Biochemist: How does a small helical protein hold on to a surface where aromatic rings lie among charged side chains and exposed backbone? It has to cover the greasy parts while giving polar groups a substitute for the water they lose. Here the target is bacterial RlpA, a probable endolytic peptidoglycan transglycosylase, and the design is a 67-residue minibinder.

Target sequence: MRLLKFVCFSSVLGLLYACSPKVSQQGKASYYADKFDGRKTASGEIFRNHKLTAAHKTLPFGTKVKVTNLNNGKTVKVRVNDRGPFVAGRIIDLSKKAAKKIDIDKEGVAKVKITYKK

Starting binder: QEFESLAEIVKAADRLSDEEMERVVFEFFRRNGEDAIEQMKSLPPAMQNFFSPILKKFLEKEKKKRQ

In silico complex, binder last:
């Protein structure tokens, strides 16, 4: 019985470690206009409106983020390569391609949920 | 067209010609001074880097008007 309890604790800890927790954040999103194509981002990468990229205040560059448009449920995956926006309530700015994939490009600003692994 | 914030100009950017964009940005900087600079700093760096040459041109014109 003591061995079984020890094994159960070890198995539970192993399961918790093997499950990468997902973090979510809600707020407003916007997107880069085409005129911003070719401008240097905070990561040093050149912004391209046809790549699936985004700006975020604090996430490490290269972080993969799932963006869900809360109005229609559509999703797109983006990679963080820039900083900002630095406005309360706005949590992410998307490339034009990413915005088009979830129908944000016509609205200018939309409510989103972002999900990423720690 | 008169914009109340830099965010509105950003949202309208794709429907503006380069000449219209320069004009509305000049008018926005003229009307809003230091507040316009603070709004520019709130943008992602790639967007800030788009506005930098326009701001430089605006400041040069304002300096010439005072001479």
């Amino acid at each position: 019985m003591r061995l079984l309890k020890f094994v159960c604790f070890s198995s539970v800890l192993g399961l918790l470690y093997a499950c990468s927790p997902k973090v979510s954040q809600q707020g407003k999103a916007s997107y880069y206009a085409d005129k911003f194509d070719g401008r240097k981002t905070a990561s040093g990468e050149i912004f391209r409106n046809h790549k699936l990229t985004a700006a975020h205040k604090t996430l490490p560059f290269g972080t993969k983020v799932k963006v869900t448009n809360l109005n229609n449920g559509k999703t797109v995956k983006v990679r963080v390569n820039d900083r900002g926006p630095f406005v309360a309530g706005r949590i992410i700015d998307l490339s034009k391609k990413a915005a088009k994939k979830i129908d944000i490009d016509k609205e200018g600003v939309a409510k989103v949920k972002i999900t990423y692994k720690k | 067209q008169e914009f109340e914030s830099l965010a509105e100009i950003v949202k309208a950017a794709d429907r503006l010609s380069d000449e219209e964009m320069e004009r509305v940005v000049f008018e926005f900087f003229r009307r809003n001074g230091e507040d316009a600079i603070e709004q520019m700093k709130s943008l992602p760096p790639a967007m800030q880097n788009f506005f930098s040459p326009i701001l430089k041109k605006f400041l040069e014109k304002e300096k010439k008007k005072r001479q």

Structural biologist: The structures and the effects on binding are all computed, not measured. The starting binder meets the target's F36 with V10, M47, F50 and F51, while its P44, P45 and A46 lie against neighboring loops and strands.

Biochemist: If the binder's A46→I mutant were made, would it lose grip on the target?

Structural biologist: Yes, its predicted grip loosens. A46, in helix 4, rests against the target's Y32, R39 and T41, and its backbone hydrogen-bonds to target D82. Isoleucine yields no reliable pose, suggesting too little room for a branched side chain.

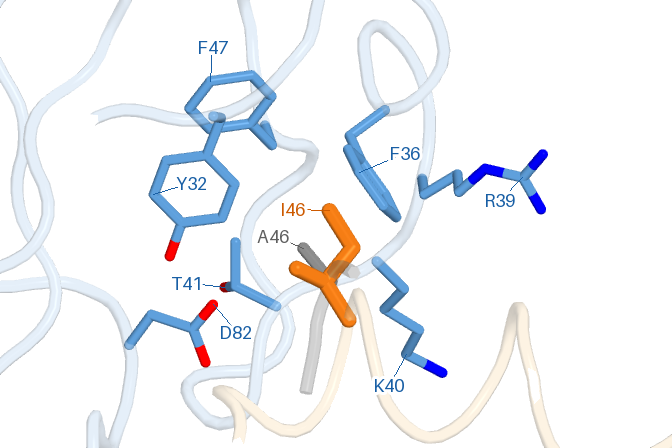
A46→I near target Y32, R39, T41 and D82, with the old side chain gray, the new one orange and target residues blue. Here and below, any dashes link polar atoms that lie close in one sampled model; a bond that most other predictions lack is treated as absent in the text.

Biochemist: Is F50→L predicted to bind more strongly?

Structural biologist: No, it is predicted to bind far more weakly. F50, also in helix 4, lies against the target's K35, F36 and R39. The mutant cannot be placed with confidence, perhaps because leucine lacks the ring's broad face.

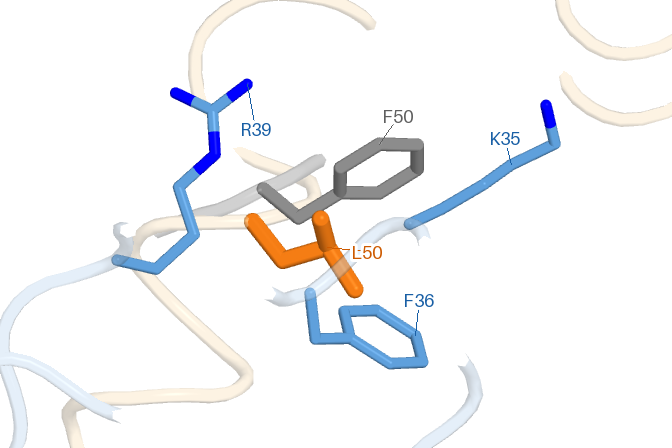
F50→L laid onto the earlier pose, with target K35, F36 and R39.

Biochemist: Tell me what A46→L does to affinity.

Structural biologist: It lowers predicted affinity, and no dependable pose emerges. Leucine branches farther from the backbone than isoleucine, so bulk itself seems the problem beside target Y32, R39 and T41.

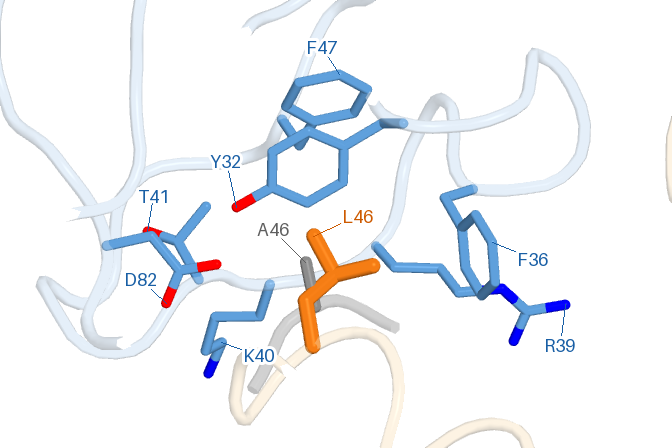
A46→L with target Y32, R39, T41 and D82.

Biochemist: I only have budget for mutants that improve binding. Does L43→V qualify?

Structural biologist: It doesn't; computed binding drops sharply and the pose becomes uncertain. L43 only grazes target F86, which hardly explains that. Valine may reshape the binder loop in which it sits.

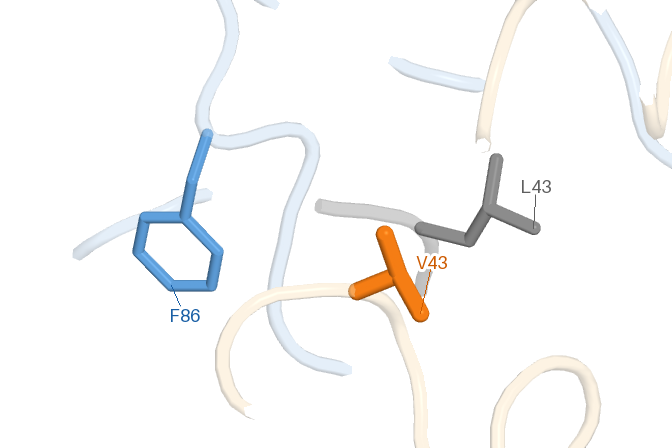
L43→V with target F86.

Biochemist: Does P53→E leave binding unchanged?

Structural biologist: No, predicted binding rises greatly, making this the running best. P53, in helix 4, has no lasting target contact. Glutamate just brushes target R39, and elsewhere the binder's A13 gains a backbone hydrogen bond to target K35. Charge attraction may help, as may removing proline from a helix.

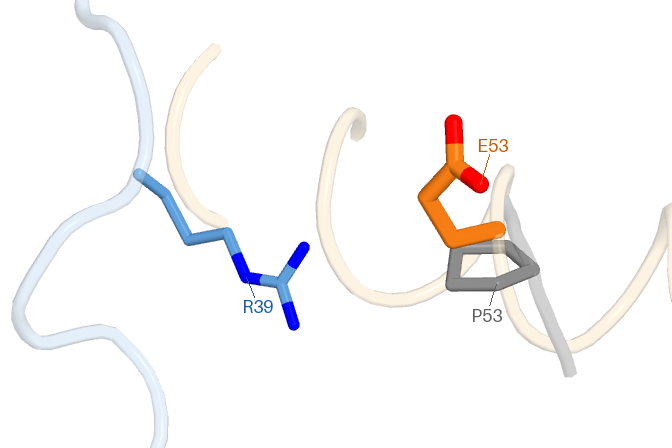
P53→E with target R39.

Biochemist: With E53 carried forward, would Q48→M loosen the grip?

Structural biologist: No, the modelled grip stays about the same, so Q48 remains. This helix 4 glutamine only skims target F86, and methionine finds no steady partner, so little seems at stake.

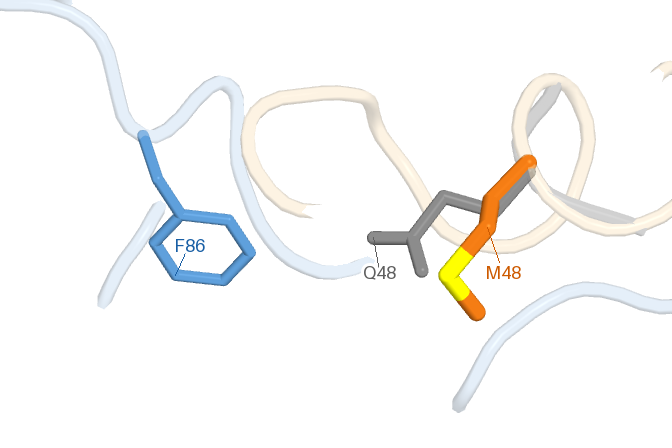
Q48→M with target F86.

Biochemist: Is P44→S predicted to bind more strongly?

Structural biologist: No, far weaker binding is expected. P44, in the loop before helix 4, nestles against target Y32, A55, P85 and D93. Serine keeps Y32 and hydrogen-bonds to target D93 and the R83 backbone, but gives up the other packing. Binder N49 also trades its hydrogen bond to target K40 for contact with R39. The new bonds apparently cannot repay those losses.

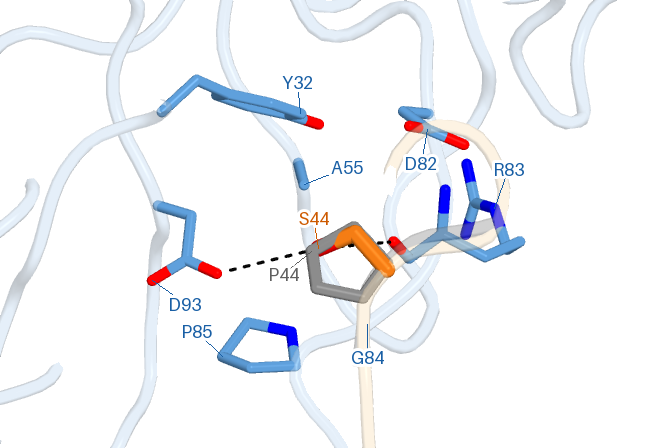
P44→S with target Y32, A55, R83, P85 and D93.

Biochemist: Tell me what P44→T does to affinity.

Structural biologist: It raises predicted affinity, and T44 joins E53 in the running best. Threonine loses proline's contact with target P85 but still fits against Y32, A55 and D93, and adds a hydrogen bond to Y32. Its methyl group probably preserves packing that serine cannot.

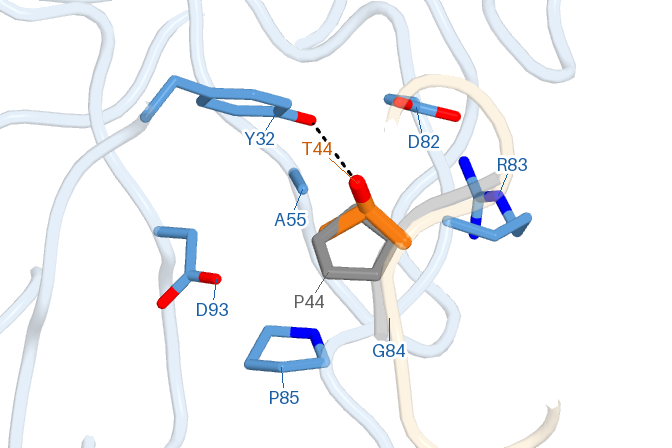
P44→T with target Y32, A55, P85 and D93.

Biochemist: On this background, does A46→I earn a place in my budget?

Structural biologist: It doesn't; predicted binding falls steeply. Alanine here touches target R39 and T41 and retains its backbone bond to D82. Isoleucine again leaves the pose unresolved, so the space presumably remains tight.

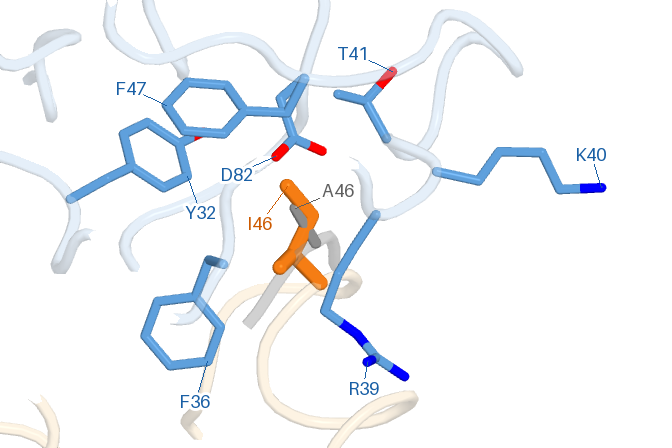
A46→I with target R39, T41 and D82.

Biochemist: Does T44→L leave binding unchanged?

Structural biologist: No, computed binding goes far down, with no trustworthy pose. Leucine cannot make threonine's side-chain bond to target Y32, but neither can proline, so excess size is the likelier cause.

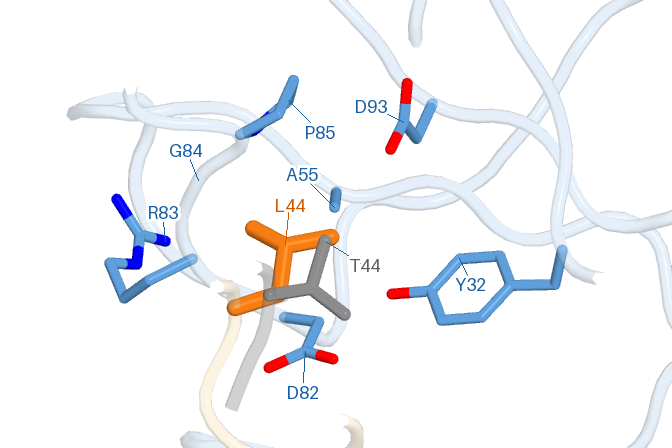
T44→L laid onto the earlier pose, with target Y32, A55 and D93.

Biochemist: Would a P45→S mutant lose grip?

Structural biologist: Yes, its predicted grip loosens greatly. P45 begins helix 4, against target A42, D82 and R83. Serine keeps A42 and forms a backbone-to-backbone bond with R83, but the binder shifts, losing the hydrogen bonds from its A13 to target K35 and its T44 to target Y32. Proline's rigid ring may keep the wider interface aligned.

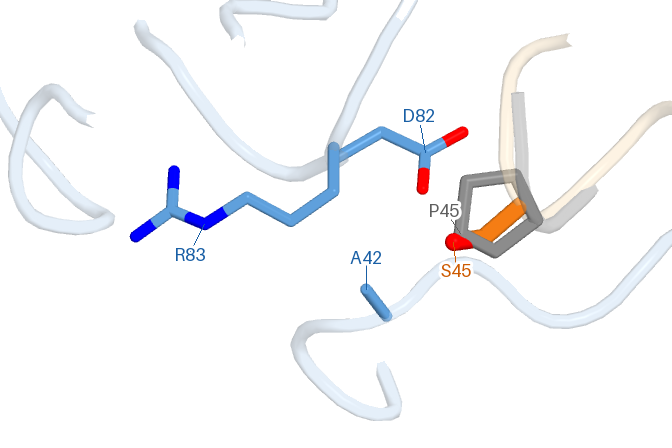
P45→S with target A42, D82 and R83.

Biochemist: Is V10→Y expected to bind more strongly?

Structural biologist: No, it is expected to bind much more weakly. V10, in helix 1, leans on target F36. Tyrosine gives no convincing pose, plausibly because its ring crowds the binder residues already gathered there.

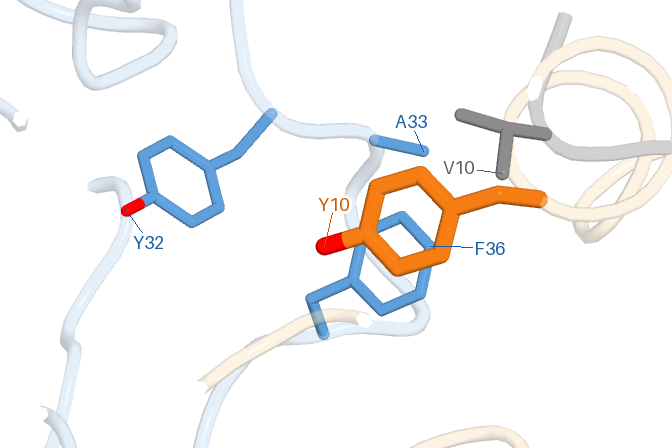
V10→Y laid onto the earlier pose, with target Y32, A33 and F36.

Biochemist: What does A13→L do to affinity?

Structural biologist: It lowers predicted affinity severely and leaves the placement uncertain. A13, in helix 1, touches target K35 and bonds to it through the backbone. Leucine probably prevents so close an approach.

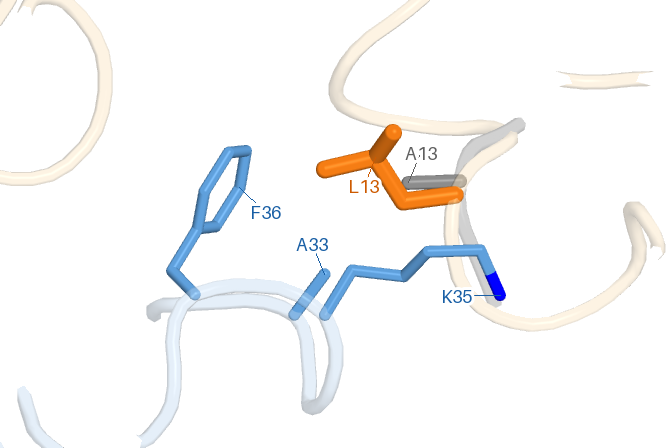
A13→L laid onto the earlier pose, with target A33, K35 and F36.

Biochemist: Does K41→S qualify as an improvement worth paying for?

Structural biologist: It doesn't; computed binding is roughly flat, and K41 stays. Either side chain at this helix 3 position makes only glancing contact with target F86, so neither seems to contribute much.

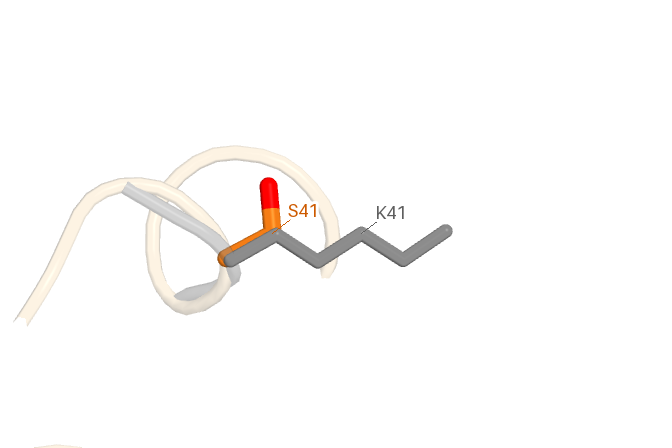
K41→S, with no target residue close enough to be drawn.

Biochemist: Does D18→S leave binding unchanged?

Structural biologist: No, predicted binding drops heavily, without a settled pose. D18, in helix 2, forms a salt bridge with target K35. Serine is shorter and neutral, and likely leaves that lysine's charge poorly compensated.

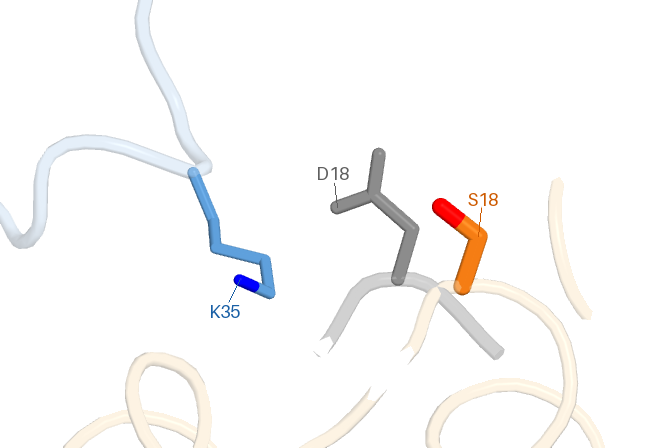
D18→S laid onto the earlier pose, with target K35.

Biochemist: Would F50→M cost the binder grip?

Structural biologist: Yes, the modelled grip is far looser and the pose doubtful. Methionine, like leucine, is hydrophobic, so the surface formed by target K35, F36 and R39 seems to want phenylalanine's flat aromatic shape too.

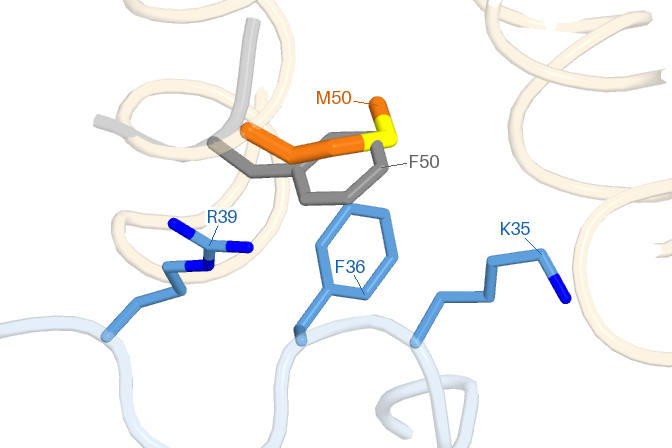
F50→M laid onto the earlier pose, with target K35, F36 and R39.

Biochemist: Is V10→M predicted to bind more strongly?

Structural biologist: No, the prediction is far weaker binding. Methionine still reaches target F36, but binder A13 loses its backbone bond to target K35. As with tyrosine, extra bulk may displace helix 1.

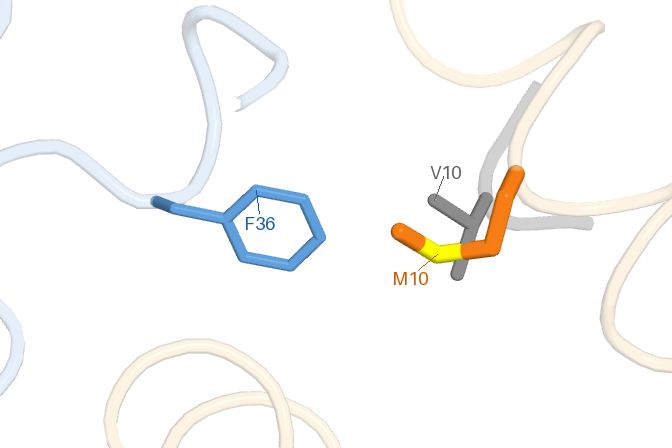
V10→M with target F36.

Biochemist: Tell me what A46→K does to affinity.

Structural biologist: It sharply lowers computed affinity, and no credible pose results. Although target D82 offers an opposite charge, lysine presumably overfills alanine's space, and it may also be repelled by target R39.

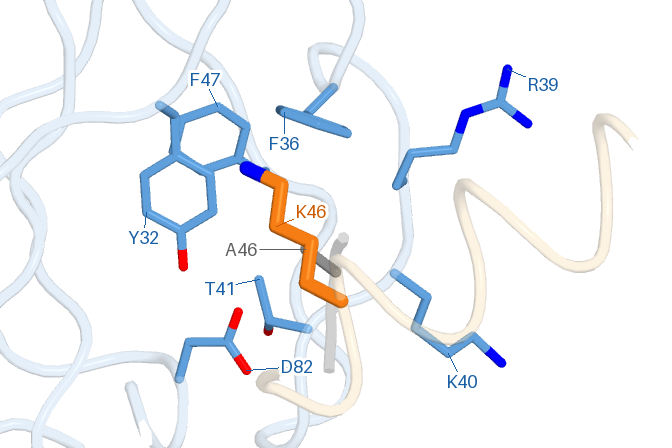
A46→K with target R39, K40, T41 and D82.

Biochemist: Does M21→I qualify for my budget?

Structural biologist: It doesn't; predicted binding is about level, so M21 stays. Both side chains contact target K35 from helix 2. Binder D14 gains a hydrogen bond to that lysine's backbone, while binder N49 exchanges its bond to target K40 for contact with R39. These changes may cancel.

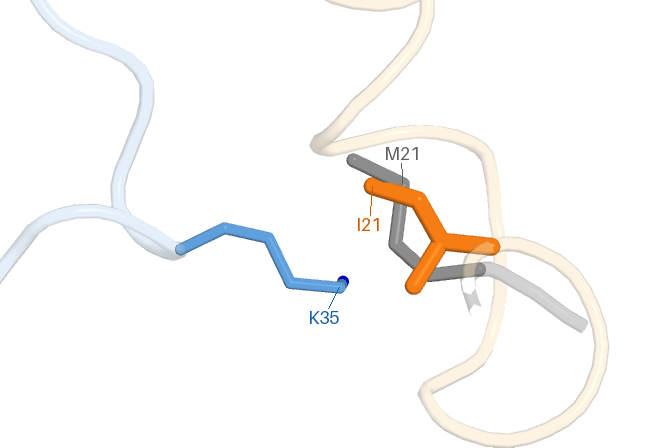
M21→I with target K35.

Biochemist: Which design comes out best overall?

Structural biologist: The one carrying P44→T + P53→E. It is predicted to bind far better than the start, with a confidently modelled interface.

Final binder: QEFESLAEIVKAADRLSDEEMERVVFEFFRRNGEDAIEQMKSLTPAMQNFFSEILKKFLEKEKKKRQ

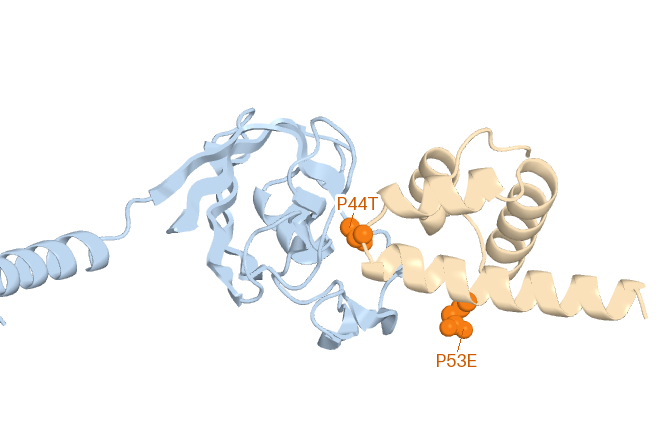
The final complex, with the target pale blue, the binder pale orange and the P44→T + P53→E side chains as orange spheres.

Biochemist: So what does this target want from a binder?

Structural biologist: The predictions favor a close fit around target K35 and F36: compact V10, small A13, acidic D18 and aromatic F50 on the binder. Across the adjoining surface they favor threonine at binder position 44, which both packs against and bonds to target Y32, followed by rigid P45 and small A46. At binder position 53 they prefer glutamate to proline, despite its scant contact.

The binder's M47 and F51 also cover target F36, its D14 pairs with target K96, and its S42 and N49 bond to target backbone, though no edit tests them. Binder positions 21, 41 and 48 tolerate the substitutions tried, whereas L43 seems worth keeping even though it hardly meets the target. Above all, the predictions argue against adding bulk at 10, 13 or 46, putting serine or leucine at 44, and giving up the charge at 18, the proline at 45 or the aromatic ring at 50.